# Tuning a minibinder against a Corynebacterium DUF4352 protein

The target was a DUF4352 domain-containing protein from Corynebacterium.

Target sequence: MTVHVRTRRTAALVGALTATSLLVACADGDTVDQVSPGGELSVTTSETPTAAAEDIDPVRPEEITGPVEDPGLGVTWHFQGTRAGNYGGTVVTVAVTNENEEPLDPEAIGEPSLRYALGGDQEEAPLFETELPEGAPPLQVPLDRPLGVGATTNLHFTFEVSRPNLYDAEFEIGNVIWDGNLVI

Starting binder: SDVAYFVDGDGYLLDRYYPGLGPDDLLDVIRHARDIKLEEQRREILENLEEFFEEYPELREEFREALEELQ

Predicted complex (target, then binder):
Amino acid sequence: MTVHVRTRRTAALVGALTATSLLVACADGDTVDQVSPGGELSVTTSETPTAAAEDIDPVRPEEITGPVEDPGLGVTWHFQGTRAGNYGGTVVTVAVTNENEEPLDPEAIGEPSLRYALGGDQEEAPLFETELPEGAPPLQVPLDRPLGVGATTNLHFTFEVSRPNLYDAEFEIGNVIWDGNLVI
Amino acid sequence: SDVAYFVDGDGYLLDRYYPGLGPDDLLDVIRHARDIKLEEQRREILENLEEFFEEYPELREEFREALEELQ
């Protein structure tokens, strides 16, 4: 099955070279023309303006379902649930909405983590890795390109833990920790 | 693996669909598209979804009710 990329170039959106005028806002003395292999004083910047990220103390919502604002990233998170992975592990799905006025860089979203109660202790589940058959979807589906202003997309992460063990667990991504029964 | 990317005119992600992740993930793409507040982006993803479903008519029928809510 081939990769399908759907792009619509309308005259209005190509004519939105005003998004190119947003590139002018990146002219504080750093440009891609200043990047050289031997001279590293000029920082290589993103090809486009992207939303700034700020590290904050984690938000811990009282309810696991429902929107959660992450003011450090300027996003809204929605925990969607967990399911047993088709090839093992447990898949955690969250939706992210970019509430910034600029695209959200994938690098602004750090790595997720999952911890769960086991035998009176808390254990960390590693990301699940296994050999996949041809044509299988990936086990990890992070944000892999800048998320447009106001856009929402699902992220999927597979962890090395059985789903029933998530009755008392913490899933963390960005600046949010969902704590409770994640078998939902 | 296969993936459909739905992007705006500047190449920024509006959404994406991995077919092997199952029908609930495609349903979420339809729902995300309905909820986009920026009218130009919503129009773009709706047009791209229409083209996607023209290419895959069996999927259009499976998601007919969700697609009717996009009006």
């Amino acid at each position: 099955m081939t990769v399908h990329v759907r792009t619509r170039r309308t005259a209005a959106l190509v004519g939105a070279l005003t998004a190119t005028s947003l590139l002018v806002a990146c002219a504080d003395g750093d440009t891609v023309d200043q990047v050289s292999p031997g001279g590293e004083l000029s920082v290589t910047t993103s090809e486009t303006p992207t939303a700034a990220a700020e590290d904050i103390d984690p938000v811990r919502p009282e309810e696991i379902t429902g929107p959660v604002e992450d003011p450090g990233l300027g996003v809204t998170w929605h925990f969607q649930g967990t399911r047993a992975g088709n090839y093992g592990g447990t898949v955690v799905t969250v939706a992210v909405t970019n509430e910034n006025e600029e695209p959200l860089d994938p690098e602004a979203i750090g790595e997720p983590s999952l911890r769960y109660a086991l035998g009176g202790d808390q254990e960390e589940a590693p990301l699940f890795e296994t050999e996949l058959p041809e044509g299988a979807p990936p086990l990890q589906v992070p944000l892999d390109r800048p998320l447009g202003v106001g856009a929402t997309t699902n992220l999927h992460f597979t962890f090395e833990v059985s789903r029933p063990n998530l009755y008392d667990a913490e899933f963390e991504i960005g600046n949010v920790i969902w704590d409770g029964n994640l078998v939902i | 693996s296969d993936v459909a990317y739905f992007v705006d005119g500047d190449g920024y992600l509006l959404d994406r669909y991995y077919p092997g992740l199952g029908p609930d993930d495609l349903l979420d793409v339809i729902r995300h598209a309905r909820d986009i507040k920026l009218e130009e982006q919503r129009r773009e993803i709706l047009e791209n979804l229409e083209e996607f479903f023209e290419e895959y008519p069996e999927l259009r029928e499976e998601f007919r009710e969700a697609l009717e809510e996009l009006q």

Every structure here was modelled, and every verdict on binding is a prediction drawn from the modelled interface rather than a measurement.

## The first strand and its surroundings

Y5A+L21F+E44V in the binder greatly weakened predicted binding. In the template, still the starting design, Tyr5 had hydrogen-bonded to target Asp144 and lain against Asp144 and Arg145, while its backbone paired with target His4. Binder Leu21 had rested on target Pro137 and His156, and Glu44 had only grazed the target. The mutant could not be placed reliably. Alanine lacks both ring and hydroxyl, which makes Y5A a reasonable suspect, though not a proven one.

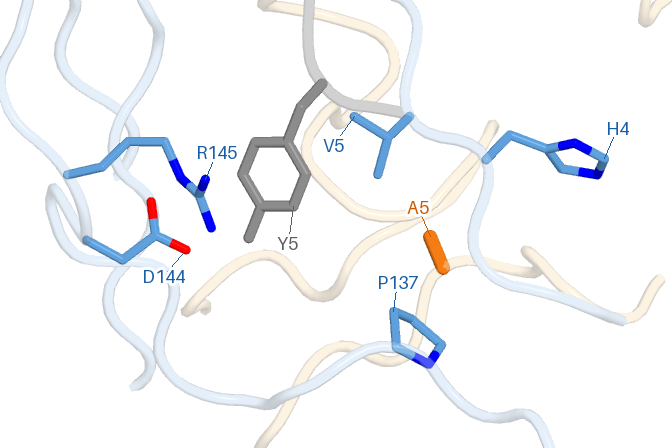
Y5A laid onto the template's pose near target His4, Asp144 and Arg145, with the old side chain gray, the new one orange and target residues blue. Throughout, dashed lines are the polar contacts of just the one model drawn; the text follows the consensus of the predictions, so the two can differ.

Carrying Y5H+G20N+E47L+E51M, the binder was predicted to attach far less firmly. Again no convincing pose emerged. Histidine kept a ring at position 5 but may have been too short to reach target Asp144, and methionine could not replace the salt bridge from binder Glu51 to target Arg8. Binder Gly20 and Glu47 had made only glancing contacts.

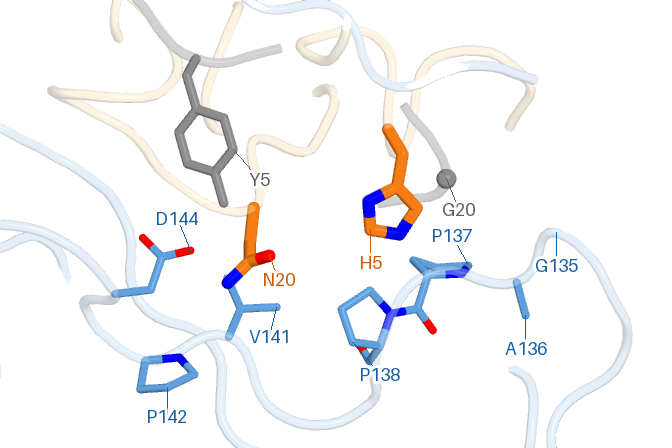
Y5H and G20N laid onto the template's pose, with target Pro137, Pro138, Val141 and Asp144.

When the binder took on A4Y+F6Y+L21W+E51A, its modelled engagement was severely impaired. The pose shifted, and although the new Tyr6 lay against target Arg6, Thr7 and Arg8, the other new side chains found no lasting partner. Binder Asp25 and Asp28 lost their hydrogen bonds to target Asn154, and Asp25 also left His156 for a salt bridge with Arg83. Tryptophan may have been too bulky for Leu21's place.

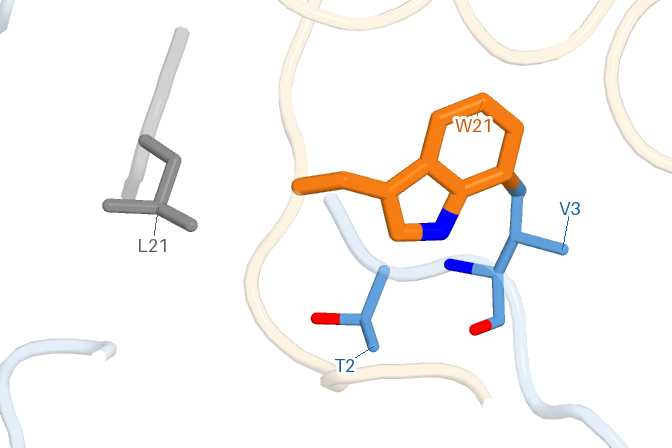
L21W, with the old binder laid onto the new pose and target Thr2 and Val3 drawn.

## The second strand

As a result of Y12R+L13I+E51S, predicted affinity fell sharply. Binder Tyr12 had covered target Pro103 and Pro146, the sort of surface that suits an aromatic ring. Leu13 had nestled against target Arg145, Leu147 and Thr153, its backbone bonded to Pro146 and Gly148. No dependable pose remained. Trading the ring for a charge, or branching residue 13 close to its paired backbone, could have been responsible, and the Glu51 salt bridge was removed as well.

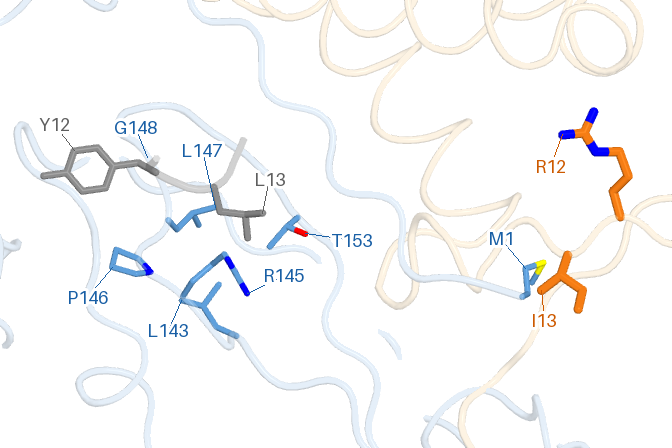
L13I and Y12R laid onto the template's pose beside target Arg145, Pro146, Leu147, Gly148 and Thr153.

V3A+R16E+L21I weakened computed binding drastically. Binder Arg16 had donated hydrogen bonds to the backbone of target Val141, Pro142 and Asn154 and formed a salt bridge with Asp144. Glutamate cannot donate those bonds and would face a like charge, so the reversal probably helps explain why the model could not settle on a pose. The other changes also altered contacts, those of binder Val3 with target Val3 and of Leu21 with target Pro137 and His156.

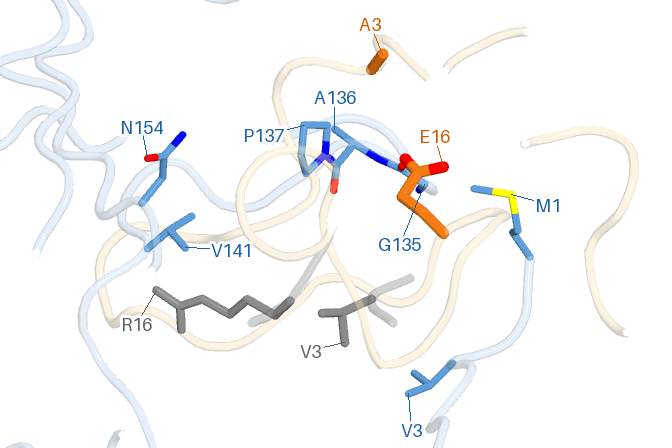
R16E and V3A laid onto the template's pose, with target Val3, Pro137, Val141 and Asn154.

## The binder's N-terminus and helices

With V3T+D10S+D28Y+E47A, the binder was expected to hold on less firmly. In a shifted pose, Thr3 kept neither valine's packing nor its backbone pairing with target His4, and Ser10 and Ala47 stayed clear of the target. Tyr28 leaned on target Gln80 and Asn154, replacing the aspartate's hydrogen bond to Asn154. Binder Asp25 also lost its bond to Asn154, and His32 its bond to the backbone of target Thr152. The added packing apparently did not repay these losses.

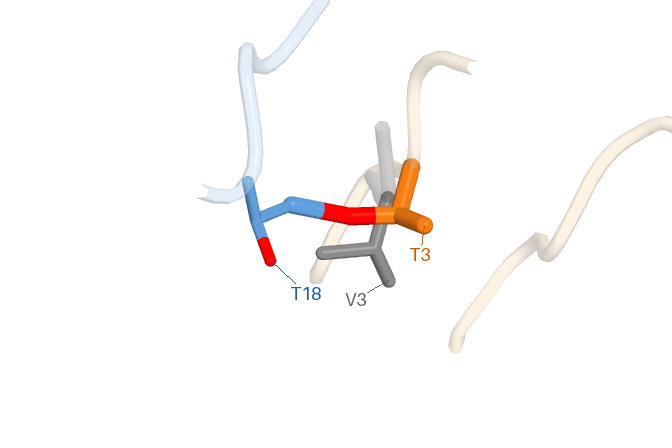
V3T, with the old binder laid onto the new pose and target Thr18 drawn.

Once the binder took on D2I+L21G+N48E+E51F, its predicted engagement was impaired. Ile2 merely brushed target Thr2, which the aspartate had hydrogen-bonded, although binder Ser1 and Val3 gained backbone bonds there. Glu48 and Phe51 lay against target Arg6, but the salt bridge to Arg8 was gone. Gly21 had no side chain to cover target Pro137 and His156, and binder Arg16 lost its bond to Val141, perhaps because the nearby loop had loosened.

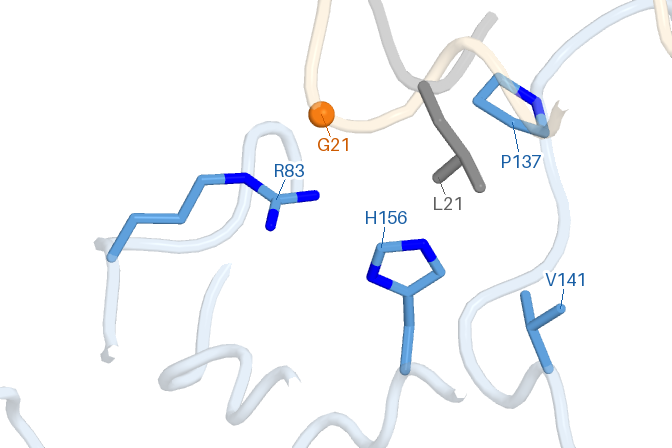
L21G near target Arg83, Pro137, Val141 and His156.

As a result of V3L+D10T+Q41Y+N48Y, computed affinity dropped steeply. Binder Gln41 had hydrogen-bonded to the backbone of target Val149, and Asn48 had touched target Arg6. Tyrosines at both positions, with a larger side chain at 3, may have crowded the interface, whereas Asp10 had no regular contact to lose. With no trustworthy pose, that remained conjecture.

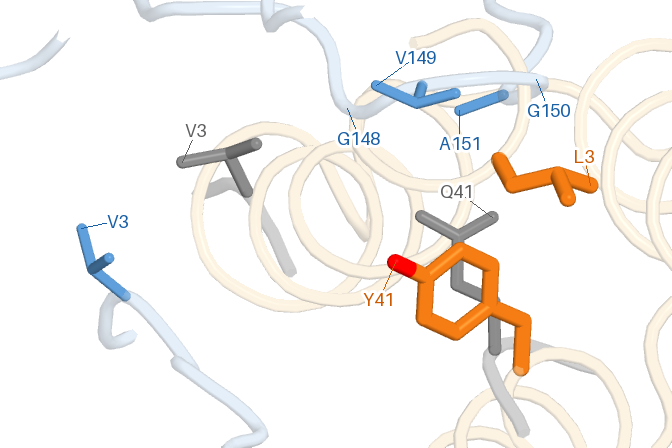
Q41Y and V3L laid onto the template's pose, with target Val3, Gly148, Val149 and Gly150.

V3A+Y5R+E44R+E55R in the binder greatly weakened predicted binding. The model gave no clear placement. Binder Glu55 had formed a salt bridge with target Arg6, and Glu44 had sat near target Arg8, so arginines at those positions would be expected to repel their neighbours. Arg5 might in principle have paired with target Asp144, but it also brought a positive charge beside Arg145, and Ala3 offered less to pack.

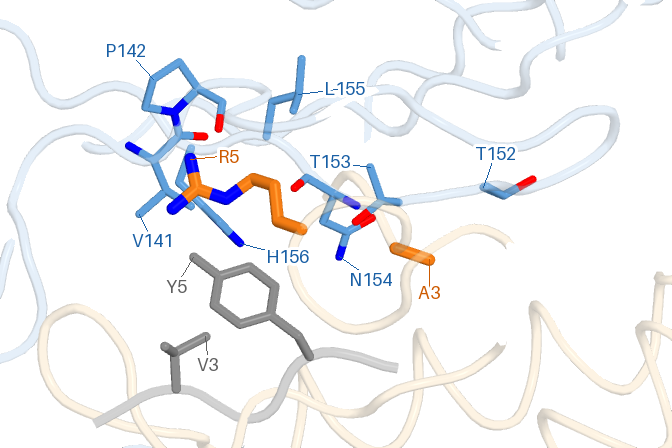
Y5R and V3A laid onto the template's pose, with target Val141, Pro142 and Thr152 through His156.

Carrying D8L+D25N+Q41H, the binder was predicted to attach much less firmly. Binder Asp25 had hydrogen-bonded to target Asn154 and His156. Asparagine has almost the same shape but loses the charge and swaps an acceptor for a donor, which may have mattered. Histidine might also have missed Gln41's bond to target Val149, while Asp8 had made no persistent contact. The pose was too uncertain to distinguish these possibilities.

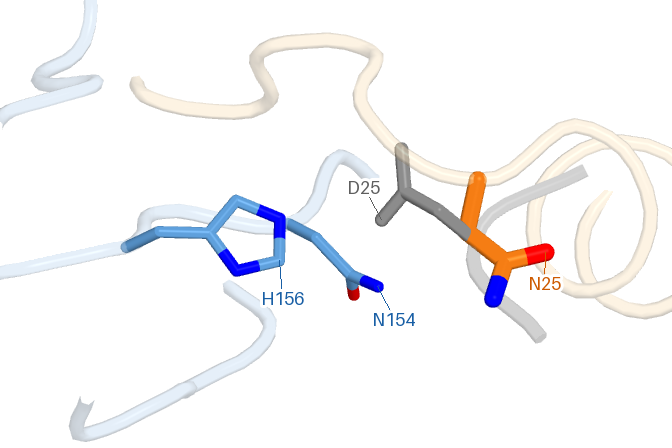
D25N laid onto the template's pose beside target Asn154 and His156.

When the binder took on Y5R+Q41H+E44R+N48K, its modelled engagement was badly impaired. Like every earlier mutant lacking Tyr5, it had no well-defined pose. It also put positive charges at binder positions 44 and 48, which had faced target Arg8 and Arg6, so repulsion was an equally plausible cause.

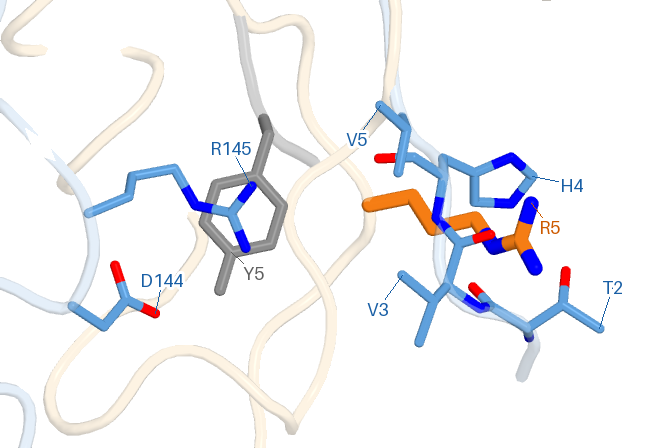
Y5R laid onto the template's pose near target His4, Val5, Asp144 and Arg145.

As a result of D2E+N48K+F53A, predicted affinity decreased greatly. The pose shifted, with binder residue 2 leaving target Met1 and Thr2 for Arg6, and residue 48 leaving Arg6 for Val14. Binder Gln41 lost its bond to target Val149. Phe53 had not been an interface residue, so any cost of trimming it was probably indirect, perhaps through the binder's own packing.

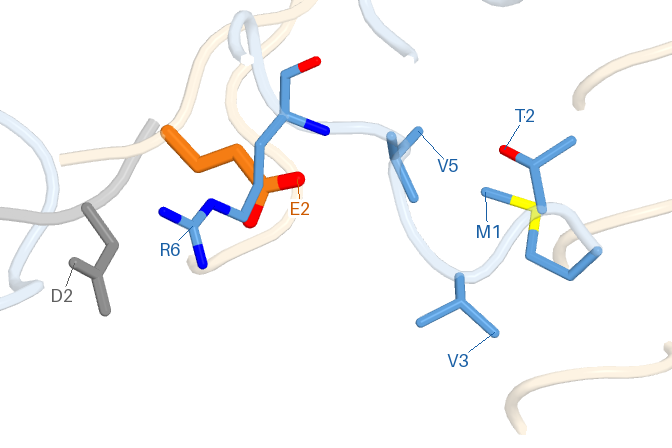
D2E with target Met1, Thr2, Val3, Val5 and Arg6.

## Around the target's Pro146–Asn154 stretch

D2I+Y18L+H32L+E44W weakened computed binding severely. The binder adopted a different pose. Leu32 still packed against target Thr152 and Thr153, and now Asn154, but could not make histidine's hydrogen bond to the Thr152 backbone. Leu18 only skimmed target Val141 and His156, where tyrosine had covered Pro138 and Val141. Ile2 grazed target Val35, and Trp44 found no stable contact. Hydrophobic bulk seemed a poor substitute for the more specific contacts.

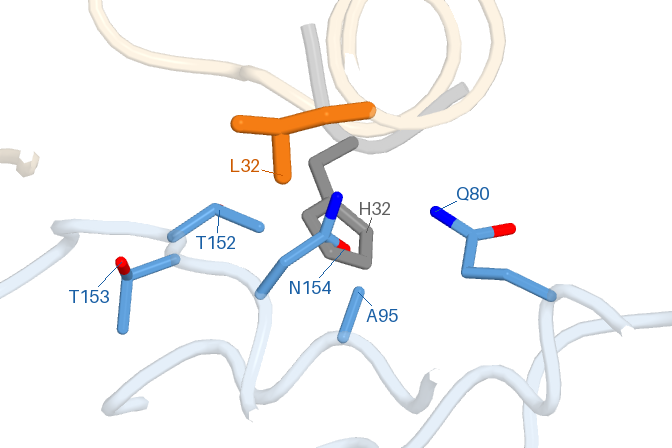
H32L, with the old binder laid onto the new pose, near target Gln80, Thr152, Thr153 and Asn154.

Carrying G22P+I36L+Q41A, the binder was predicted to attach more firmly. In a shifted pose, Pro22 met target Arg83 and Leu36 met target Gly150, both from loop positions that had lacked a steady contact. Proline may also have stiffened its loop, and leucine may have reached the exposed backbone at the glycine more easily than isoleucine. Ala41 gave up the hydrogen bond to target Val149, and binder Leu21 slipped off His156, so neither contact was indispensable here. No change could be credited alone, but all were carried forward in the new template.

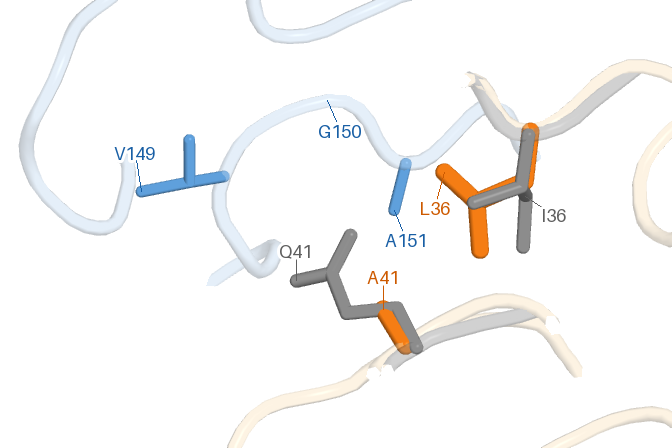
I36L and Q41A, with the old binder laid onto the new pose, beside target Val149, Gly150 and Ala151.

When this template took on Y12L+L13N+H32Q, its predicted engagement was greatly impaired. No credible pose survived. Leucine removed the ring that had lain on target Pro103 and Pro146, and asparagine put a polar group where Leu13 had packed against target Arg145 and Leu147. Glutamine can hydrogen-bond, but may not have matched His32's fit on target Thr152 and Thr153. The template was retained.

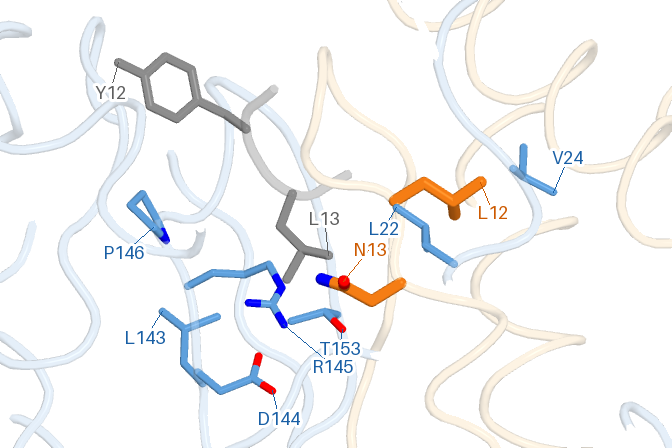
L13N and Y12L laid onto the template's pose near target Leu143, Arg145, Pro146 and Thr153.

As a result of P23I+I45K+L46I+N48Q, computed affinity increased. Of the altered binder residues, only Gln48 made a steady contact, resting on target Val5, whereas the template's shorter Asn48 had made none. The pose shifted, and binder Leu14 gained packing against target Ala151. Positions 23, 45 and 46 stayed off the interface before and after, so the contacts say nothing about their share. These changes were kept too.

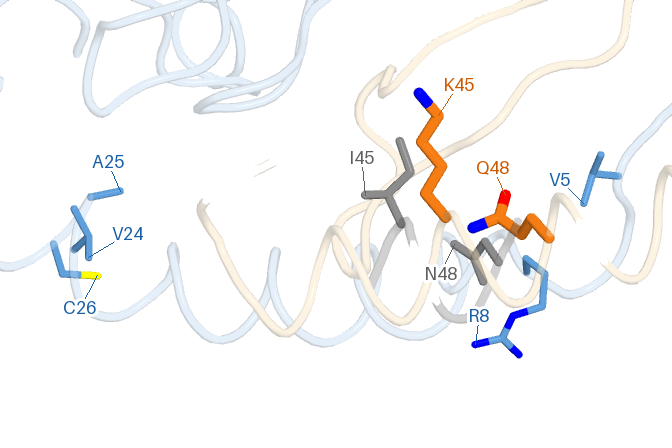
N48Q and I45K with target Val5, Arg8, Val24, Ala25 and Cys26.

## What the target wants from a binder

The best design combined G22P+I36L+Q41A with P23I+I45K+L46I+N48Q. It was predicted to bind far better than the starting design, with a confidently modelled interface.

Final binder: SDVAYFVDGDGYLLDRYYPGLPIDDLLDVIRHARDLKLEEARREKIEQLEEFFEEYPELREEFREALEELQ

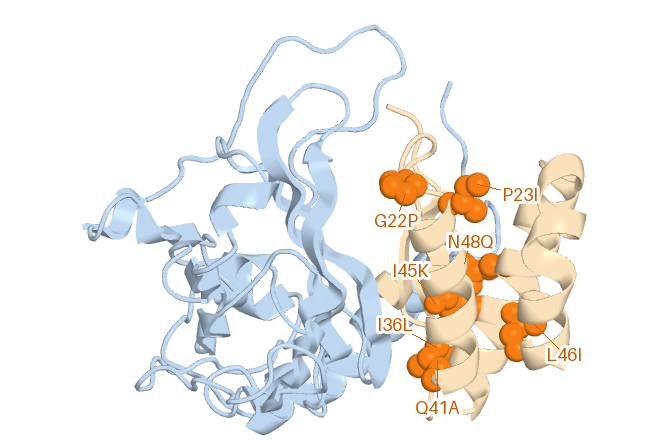
The final complex, with the target pale blue, the binder pale orange and the side chains that differ from the start as orange spheres.

Every mutant carried several changes, so the preferences at individual positions are inferences. The predictions favored a binder strand paired with the backbone of target Pro146 and Gly148, with Leu13 supplying hydrophobic packing on Arg145 and Leu147. They favored aromatic rings at binder positions 5, 12 and 18, lying on target Asp144 and Arg145, Pro103 and Pro146, and Pro138 and Val141, respectively. Tyr5 added a hydrogen bond to Asp144, and Arg16 supplied a positive charge for that same aspartate and donors for the nearby backbone.

Along the target's Thr152–His156 strand, the models favored polar partners: binder His32 for Thr152, Asp15 for Thr153, Asp28 for Asn154, and Asp25 for Asn154 and His156. Around these, modestly sized side chains completed the surface, with binder Leu21 on Pro137 and once more on His156, Pro22 on Arg83, Leu14 on Ala151, Leu36 on Gly150, Leu38 on Val149 and Gln48 on Val5. Position 41 could be as small as alanine.

The predictions argued against reversing the charge at binder position 16, removing the rings at 5, 12 and 18, replacing Leu13 or Leu21, or disturbing the hydrogen bonds from 25, 28 and 32. Mutants with rings at 41, or with positive charges facing target Arg6 and Arg8, also fared poorly. The starting salt bridges to those arginines were absent from the final model, however, so the contacts most worth preserving appeared to be those along target Pro137 to His156.